User: A glutamate juts from a helix of my target, with a phenylalanine and a serine of my nanobody against it. The target is a DUF5753 domain-containing protein from Embleya hyalina, or possibly one domain of it.

Target: MGIRMSENLADLANRCRAADGLLKVSLREMREELGYGKLGKWVLVALAEALQAEQIGSIPLWILDPRINDEPRQEQTIWLYDIAEGSGFAQAMEIAADPTQYEDSAIRDVYDRLVVDEVGMTAEQKLARIRRLCDS

Starting nanobody: QVQLQESGGGLVQPGGSLRLSCAASGSSSIIFKMGWYRQVPGKERELVATISSNQLTSFADSARGRFTISRGNAKNTVYLQMNNLKPEDTAVYYCWSKESLFTPATTWGQGTQVTVSS

Modelled complex:
């Protein structure tokens, strides 16, 4: 296949969703999907923006941060995850990027959503938890 | 270039309610964070509330419990529902946005006056 004609990451986002919301990819794959011939720090910004447009997050954050990864290499890999509405994992990653942007109760609420597991919960307890998450 | 336009400000009696709206234009993608700040003349601009594209909210102590924030990602709109308004809520309210997680660039609206007076 010759030149890539895509200027977005919609196909990659669909692959992530088809992989149950978590997908490992290389910077090469992302660069090619977005249609760039070279990988540089400006391409990292474009990749990060294209992922945001598709509501896909990435880990680790530093790989797409041009202030940290100023000499990106095509073989570097990242994990992509589906931000799908209200995801506790995605919200935790947003908080971890800069916790000083959030009040204590917001951080506590996200923590509670992640560490309150279903072990030992009755069906009513699970429903009550779901209602609380939906109401917040 | 993102541009923000506020609406919904006005005069209201103590205990009343107002709903502020803000629409963003100039971006073809979902804006990372949107929200509201306010400023009383002679004081520093202060946070009221923000909401991310991931629906994660943050509130100043003075707003928590009385105000709610919501957004429409497809249209890059943000709304601030203000209830049980008090005279100290009187200020110019500015829509605010941060387009991307990794860039420091933020955008401010022109502001809309909210006056709470008996």
């Amino acid at each position: 296949m010759g030149i890539r004609m895509s200027e977005n990451l919609a196909d990659l986002a669909n692959r992530c969703r088809a992989a149950d919301g978590l997908l490992k990819v290389s910077l090469r794959e992302m660069r090619e999907e977005l249609g760039y011939g070279k990988l540089g720090k400006w391409v990292l910004v474009a990749l990060a923006e294209a992922l945001q447009a598709e509501q896909i997050g990435s880990i680790p954050l530093w790989i797409l941060d041009p202030r940290i990864n100023d000499e990106p290499r095509q073989e570097q890999t990242i994990w992509l995850y589906d931000i799908a509405e209200g995801s506790g994992f995605a919200q935790a990653m947003e908080i971890a990027a800069d916790p000083t942007q959030y009040e204590d109760s917001a951080i506590r609420d996200v923590y509670d959503r992640l560490v309150v597991d279903e072990v030992g919960m009755t069906a009513e307890q699970k429903l009550a938890r779901i209602r609380r998450l939906c109401d917040s | 270039q993102v541009q923000l336009q506020e609406s919904g400000g006005g005069l209201v009696q103590p205990g009343g309610s107002l709903r502020l709206s803000c629409a963003a234009s100039g971006s073809s993608s979902i804006i990372f964070k949107m929200g509201w700040y306010r400023q009383v003349p002679g004081k520093e601009r202060e946070l009221v509330a923000t909401i991310s594209s991931n629906q994660l909210t943050s509130f100043a102590d003075s707003a928590r419990g009385r105000f709610t924030i919501s957004r429409g990602n497809a249209k890059n709109t943000v709304y601030l529902q203000m209830n049980n308004l008090k005279p100290e809520d009187t200020a110019v309210y500015y829509c605010w946005s941060k387009e991307s997680l990794f860039t420091p660039a933020t955008t401010w609206g022109q502001g809309t006056q909210v006056t709470v007076s008996s």

Model: That is the target's Glu94, numbering sequentially along each chain rather than by an antibody scheme. Every structure and outcome here comes from computer prediction, and none from measurement. Each design is compared with its parent, the best design so far.

User: The first design changes the binder's Leu56 to Asn. This CDR2 leucine rests against the target's Gln91, Glu94, Ile95 and Tyr102. Is the result a worse binder than the parent?

Model: Yes, it is predicted to bind far worse, so the parent stays. No reliable binding arrangement emerges. Asparagine is similar in size but polar, and probably cannot replace leucine's greasy contact with the target's isoleucine and aromatic ring.

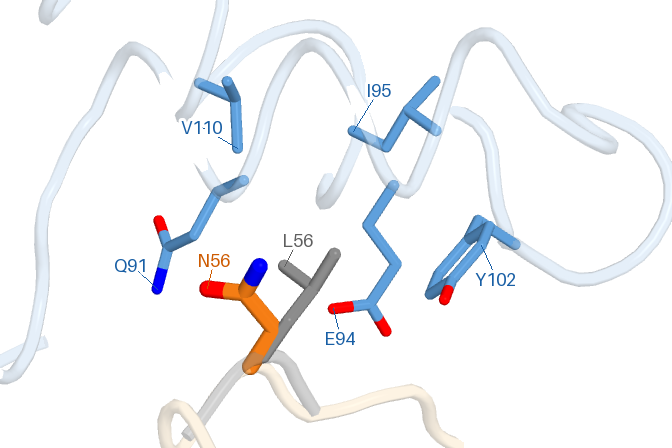
Leu56 to Asn near the target's Gln91, Glu94, Ile95 and Tyr102, with the old side chain gray, the new one orange and target residues blue. Each close-up shows one of several predicted models, with close polar atoms joined by dashes; the description keeps to bonds found in a majority of the models.

User: In CDR1, the binder's Ile30 touches the target's Gln55 and hydrogen-bonds through its backbone to the target's Gln52. How does Ile30 to Arg change affinity?

Model: Predicted affinity is about unchanged, and isoleucine stays. Arginine makes the same contacts, probably because a backbone bond asks little of the side chain.

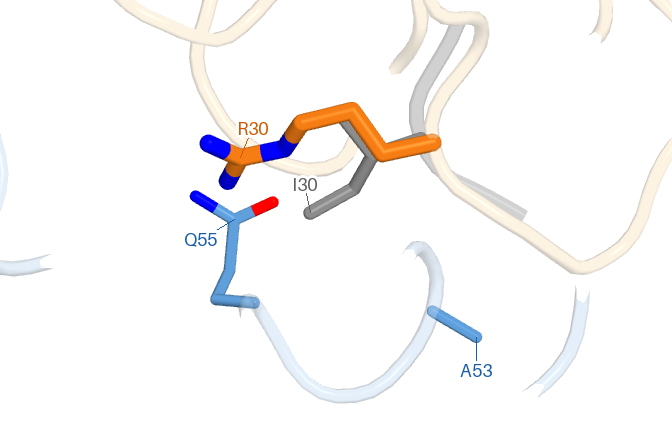
Ile30 to Arg beside the target's Ala53 and Gln55.

User: In CDR2, the binder's Ser52 hydrogen-bonds to the target's Glu94, and its Ser53 grazes the target's Gln55. Do Ser52 to Tyr and Ser53 to Gly together undermine what the parent does well?

Model: Yes, predicted binding is worse, and both serines stay. The complex has no dependable geometry. Tyrosine may be too bulky beside the glutamate, or glycine may loosen the loop, but the two effects cannot be separated.

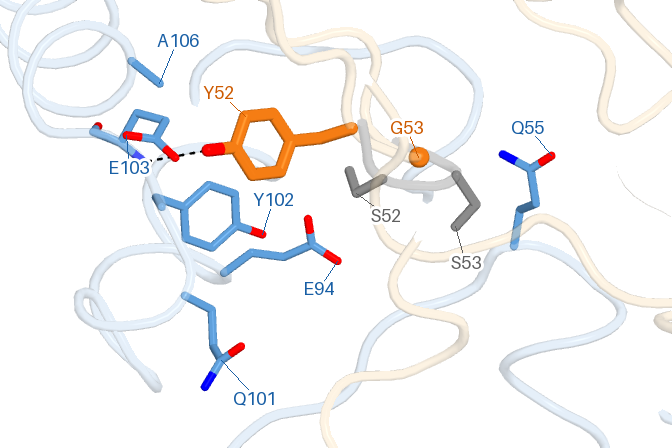
Ser52 to Tyr and Ser53 to Gly, with the target's Gln55, Glu94 and Tyr102.

User: The binder's Ser58, also in CDR2, hydrogen-bonds to the target's Glu103. Suppose someone swaps Ser58 to Asp. Is that an upgrade?

Model: Yes, a predicted upgrade, and this becomes the parent. Aspartate fits against the target's Tyr102, Glu103 and Ala106 and hydrogen-bonds to the Glu103 backbone. The binder's Phe59 loses its backbone bond to that glutamate and its Arg64 loses a salt bridge there, while its Leu47, Gln55 and Arg64 gain contact with the target's Glu103, Glu85 and Ser105, respectively. An acid beside an acid looks unpromising, but carboxylates accept backbone hydrogen bonds well, and the closer fit may outweigh the repulsion.

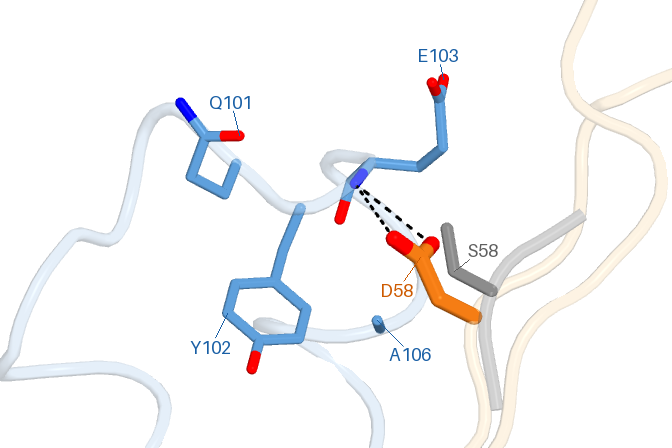
Ser58 to Asp beside the target's Tyr102, Glu103 and Ala106.

User: The binder's Asn54, in CDR2, now touches the target's Ile83 and Ala90 and hydrogen-bonds with its Ala90, Gln91 and Glu94. Is the binder worse after Asn54 to Ser?

Model: No, it is predicted to bind better, and Ser54 joins Asp58 in the parent. Serine gives up the target's Ile83 and Ala90, keeps the bonds to Gln91 and Glu94, and adds a backbone-to-backbone bond with the target's Gly86. The smaller side chain probably lets the two loops approach while still donating a hydrogen bond to the glutamate.

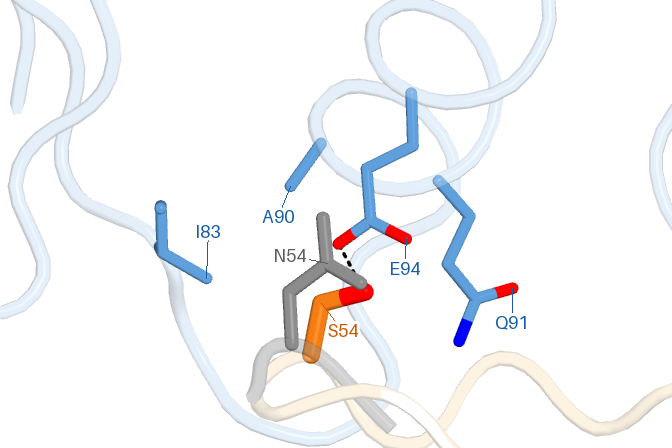
Asn54 to Ser among the target's Ile83, Ala90, Gln91 and Glu94.

User: With that serine bonded to the target's Gly86, Gln91 and Glu94, how does Ser54 to Asp change affinity?

Model: It sharply lowers predicted affinity, so serine stays. The modelled nanobody finds no convincing position. Unlike serine and asparagine, a charged aspartate side chain cannot donate a hydrogen bond, and it probably repels the target's Glu94.

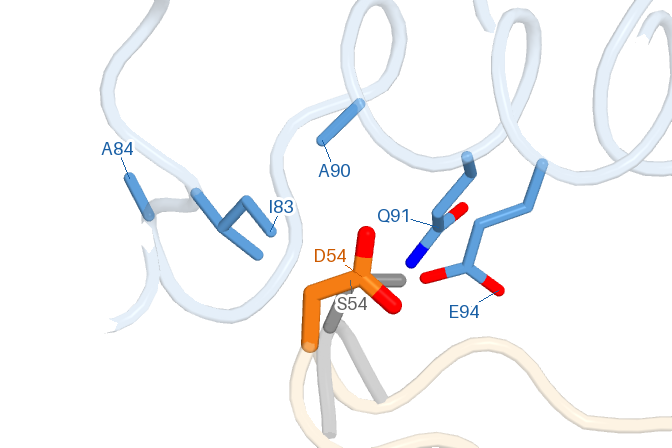
Ser54 to Asp near the target's Ala90, Gln91 and Glu94.

User: Back in CDR1, the binder's Lys33 lies against the target's Tyr102 and hydrogen-bonds to it. Does Lys33 to Tyr undermine the parent's binding?

Model: Yes, severely in the prediction, and lysine stays. No trustworthy complex forms. A long, flexible, positive side chain plausibly suits this aromatic and acidic neighborhood better than a rigid, neutral ring.

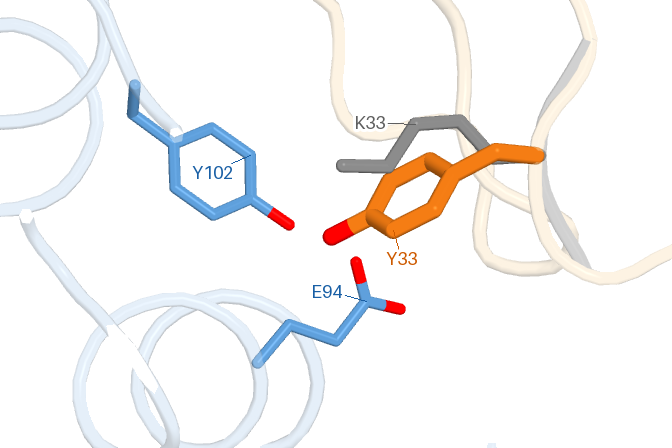
Lys33 to Tyr near the target's Glu94 and Tyr102.

User: Next door, the binder's Phe32 leans on the target's Glu94. Would Phe32 to Tyr be an upgrade?

Model: No, the prediction is more of a wash, so phenylalanine stays. Tyrosine keeps the contact and adds a hydrogen bond to that glutamate. The bond may only repay the cost of pulling water away from both groups.

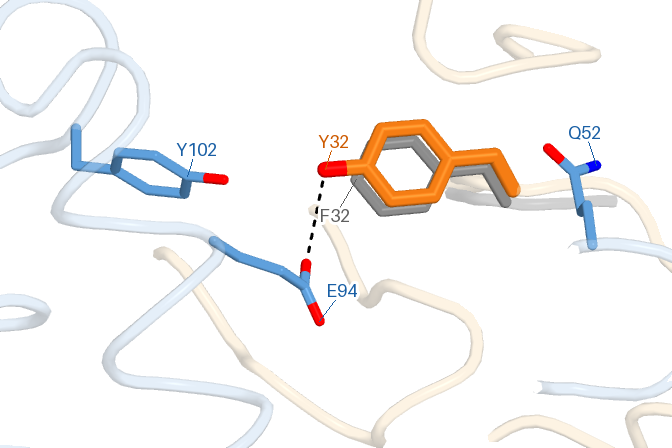
Phe32 to Tyr with the target's Gln52, Glu94 and Tyr102.

User: Take the same ring on the target's Glu94 and change Phe32 to Leu. Is that a worse binder?

Model: Yes, far worse by prediction, and the parent is kept. Its placement on the target becomes uncertain. Since phenylalanine and tyrosine both serve, the position seems to need the reach and flat shape of a ring, beyond simple hydrophobicity.

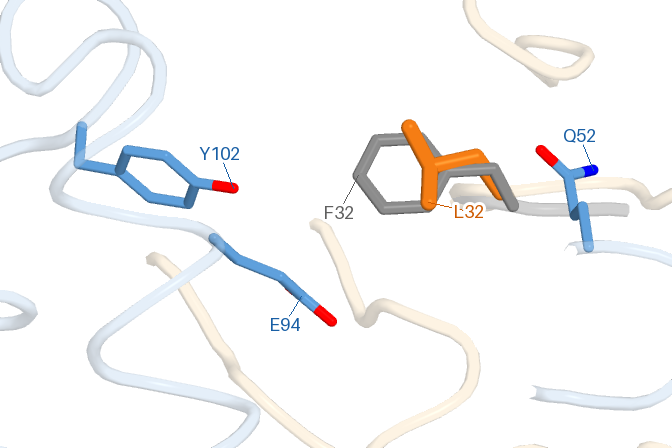
Phe32 to Leu with the target's Gln52, Glu94 and Tyr102.

User: The binder's Ile30 still meets the target's Gln52 and Gln55, and its Leu56 covers the target's Gln91, Glu94, Ile95 and Tyr102. How do Ile30 to Leu and Leu56 to Gly together change affinity?

Model: Computed affinity falls steeply, and neither is kept. There is no credible arrangement to inspect. Removing the leucine side chain at binder position 56 is the likelier cause, given the earlier asparagine result and position 30's tolerance of arginine, but this pair cannot prove it.

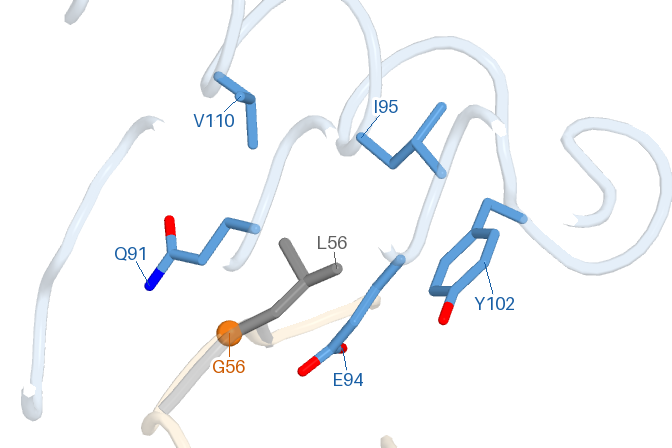
Leu56 to Gly near the target's Gln91, Glu94, Ile95 and Tyr102.

User: In CDR3, the binder's Phe102 sits against the target's Ala48 and Leu61. Does Phe102 to Val undermine the interface?

Model: No, it keeps pace in predicted binding, though the parent stays. Valine touches the target's Asp65 instead, and the binder's Ser29 loses contact with the target's Ala53. This suggests that phenylalanine gains little from that patch as it sits.

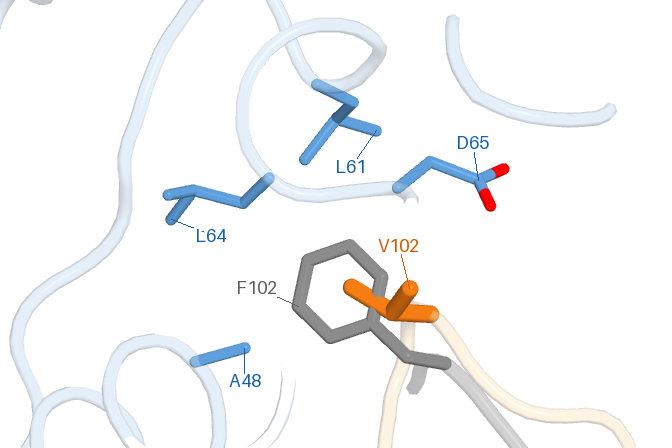
Phe102 to Val near the target's Ala48, Leu61, Leu64 and Asp65.

User: The binder's own Gln55, in CDR2, touches the target's Glu85. Suppose it goes from Gln55 to Glu. Is that an upgrade?

Model: No, predicted binding is about level, and glutamine stays. The new glutamate leaves the target's Glu85 and only brushes its Gln91. The binder's Ser54 loses the bond to the target's Gly86, while its Asp61 no longer sits near the like-charged target Glu103. These changes may offset each other.

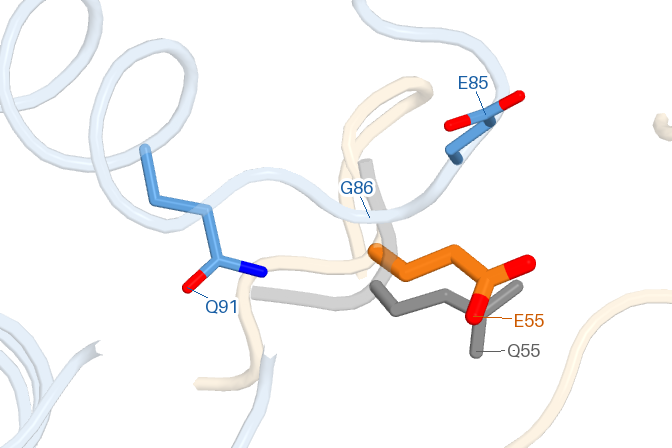
Gln55 to Glu near the target's Glu85, Gly86 and Gln91.

User: The binder's Phe32 rests on the target's Glu94, while its Phe59 in CDR2 skims the target's Glu103 and Ser105. Is the binder worse with Phe32 to Met and Phe59 to Trp?

Model: Yes, it is expected to bind far worse, and both are dropped. Methionine leaves the target's Glu94 and scarcely reaches its Gln52, while tryptophan stays as peripheral as its predecessor. The binder's Lys33 also loses its bond to the target's Tyr102. Losing the ring at position 32 is the likelier explanation, echoing leucine there, though tryptophan may contribute.

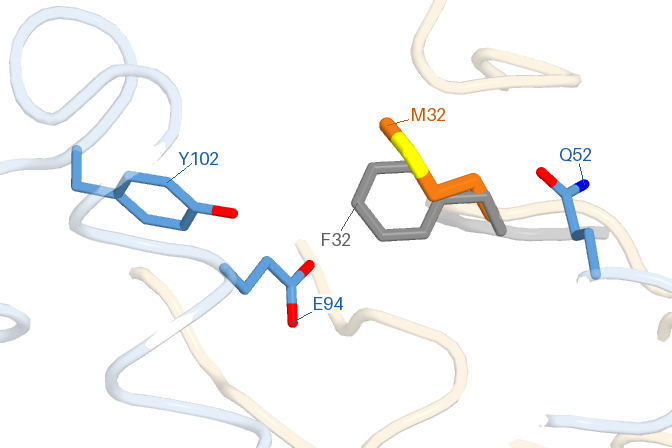
Phe32 to Met with the target's Gln52, Glu94 and Tyr102.

User: The binder's Lys33 bonds to the target's Tyr102, and the binder's Phe102 contacts the target's Ala48 and Leu61. How do Lys33 to Arg and Phe102 to Tyr together change affinity?

Model: They raise predicted affinity, and both enter the parent. Arginine lies against the target's Tyr102 and hydrogen-bonds to the backbone of its Gln101. The new tyrosine nestles among the target's Ala48, Leu51, Gln52, Gly57, Ser58, Leu61 and Leu64, bonding to the backbone of the target's Ile56 and to both backbone and side chain of its Ser58. The binder's Ser100 gains contact with the target's Gln52, while its Ser29, Ser53 and Glu99 each lose an interaction. The hydroxyl plausibly anchors the ring in a pocket that phenylalanine and valine leave underused, but neither substitution appears alone, so the credit cannot be divided.

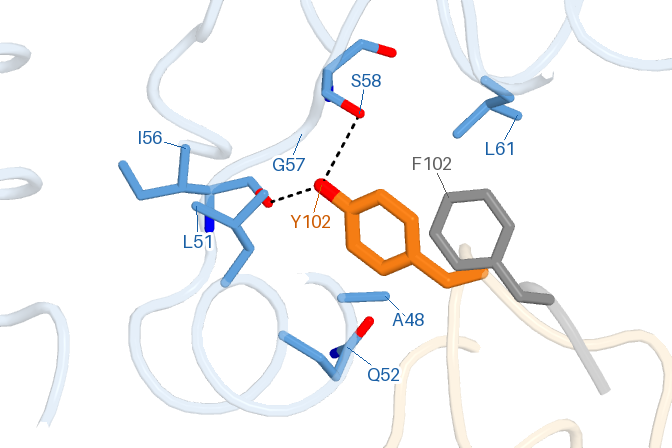
Phe102 to Tyr among the target's Ala48, Leu51, Ile56, Ser58 and Leu61.

User: The binder's Ile30 now touches just the target's Gln55. Does Ile30 to Pro undermine what the parent does well?

Model: No, modelled binding holds about steady, and isoleucine stays. Proline keeps that contact and restores the backbone bond to the target's Gln52, and the binder's Ser29 regains the target's Ala53. As with arginine, side chain identity seems to matter little here.

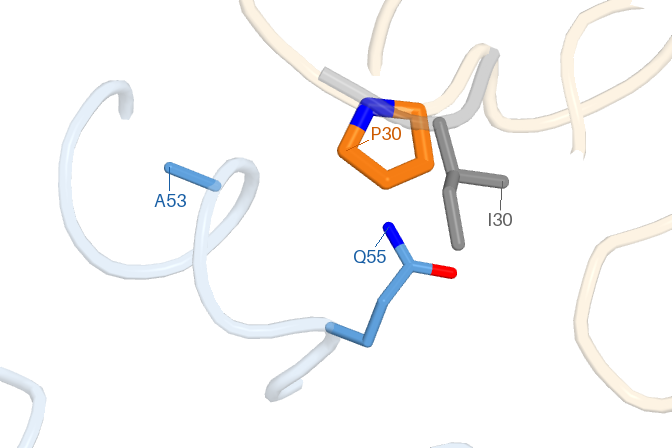
Ile30 to Pro beside the target's Ala53 and Gln55.

User: Which design is best overall?

Model: The one carrying Lys33 to Arg, Asn54 to Ser, Ser58 to Asp and Phe102 to Tyr. It is predicted to bind far better than the start, with a confidently modelled interface.

Its sequence: QVQLQESGGGLVQPGGSLRLSCAASGSSSIIFRMGWYRQVPGKERELVATISSSQLTDFADSARGRFTISRGNAKNTVYLQMNNLKPEDTAVYYCWSKESLYTPATTWGQGTQVTVSS

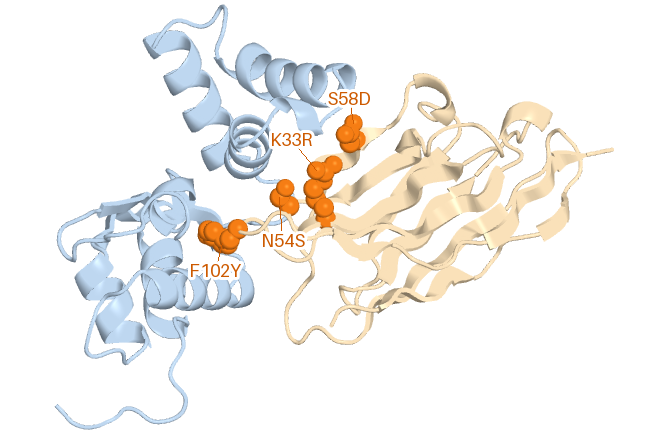
The final complex, with the target pale blue, the binder pale orange and side chains that differ from the start as orange spheres.

User: What does this target want from a binder?

Model: Around the target's Glu94, the predictions favor an aromatic ring at binder position 32, small hydrogen-bond donors at 52 and 54, and a hydrophobic leucine at 56 that also covers the target's Ile95 and Tyr102. They favor aspartate at binder position 58, reaching the target's Glu103 backbone. As a pair, they favor arginine at 33, along the target's Tyr102, and tyrosine at 102, in the pocket with leucine walls and a polar strand. Binder positions 30 and 55 tolerate the single substitutions tried.

They disfavor an acid at binder position 54, tyrosine at 33, losing the ring at 32, and a polar or absent side chain at 56. Bulk at 52 and glycine at 53 are suspect, though tried only together. Charge has to be judged locally: aspartate is predicted to help where it meets the target's backbone and to hurt where the target's Glu94 needs a donor.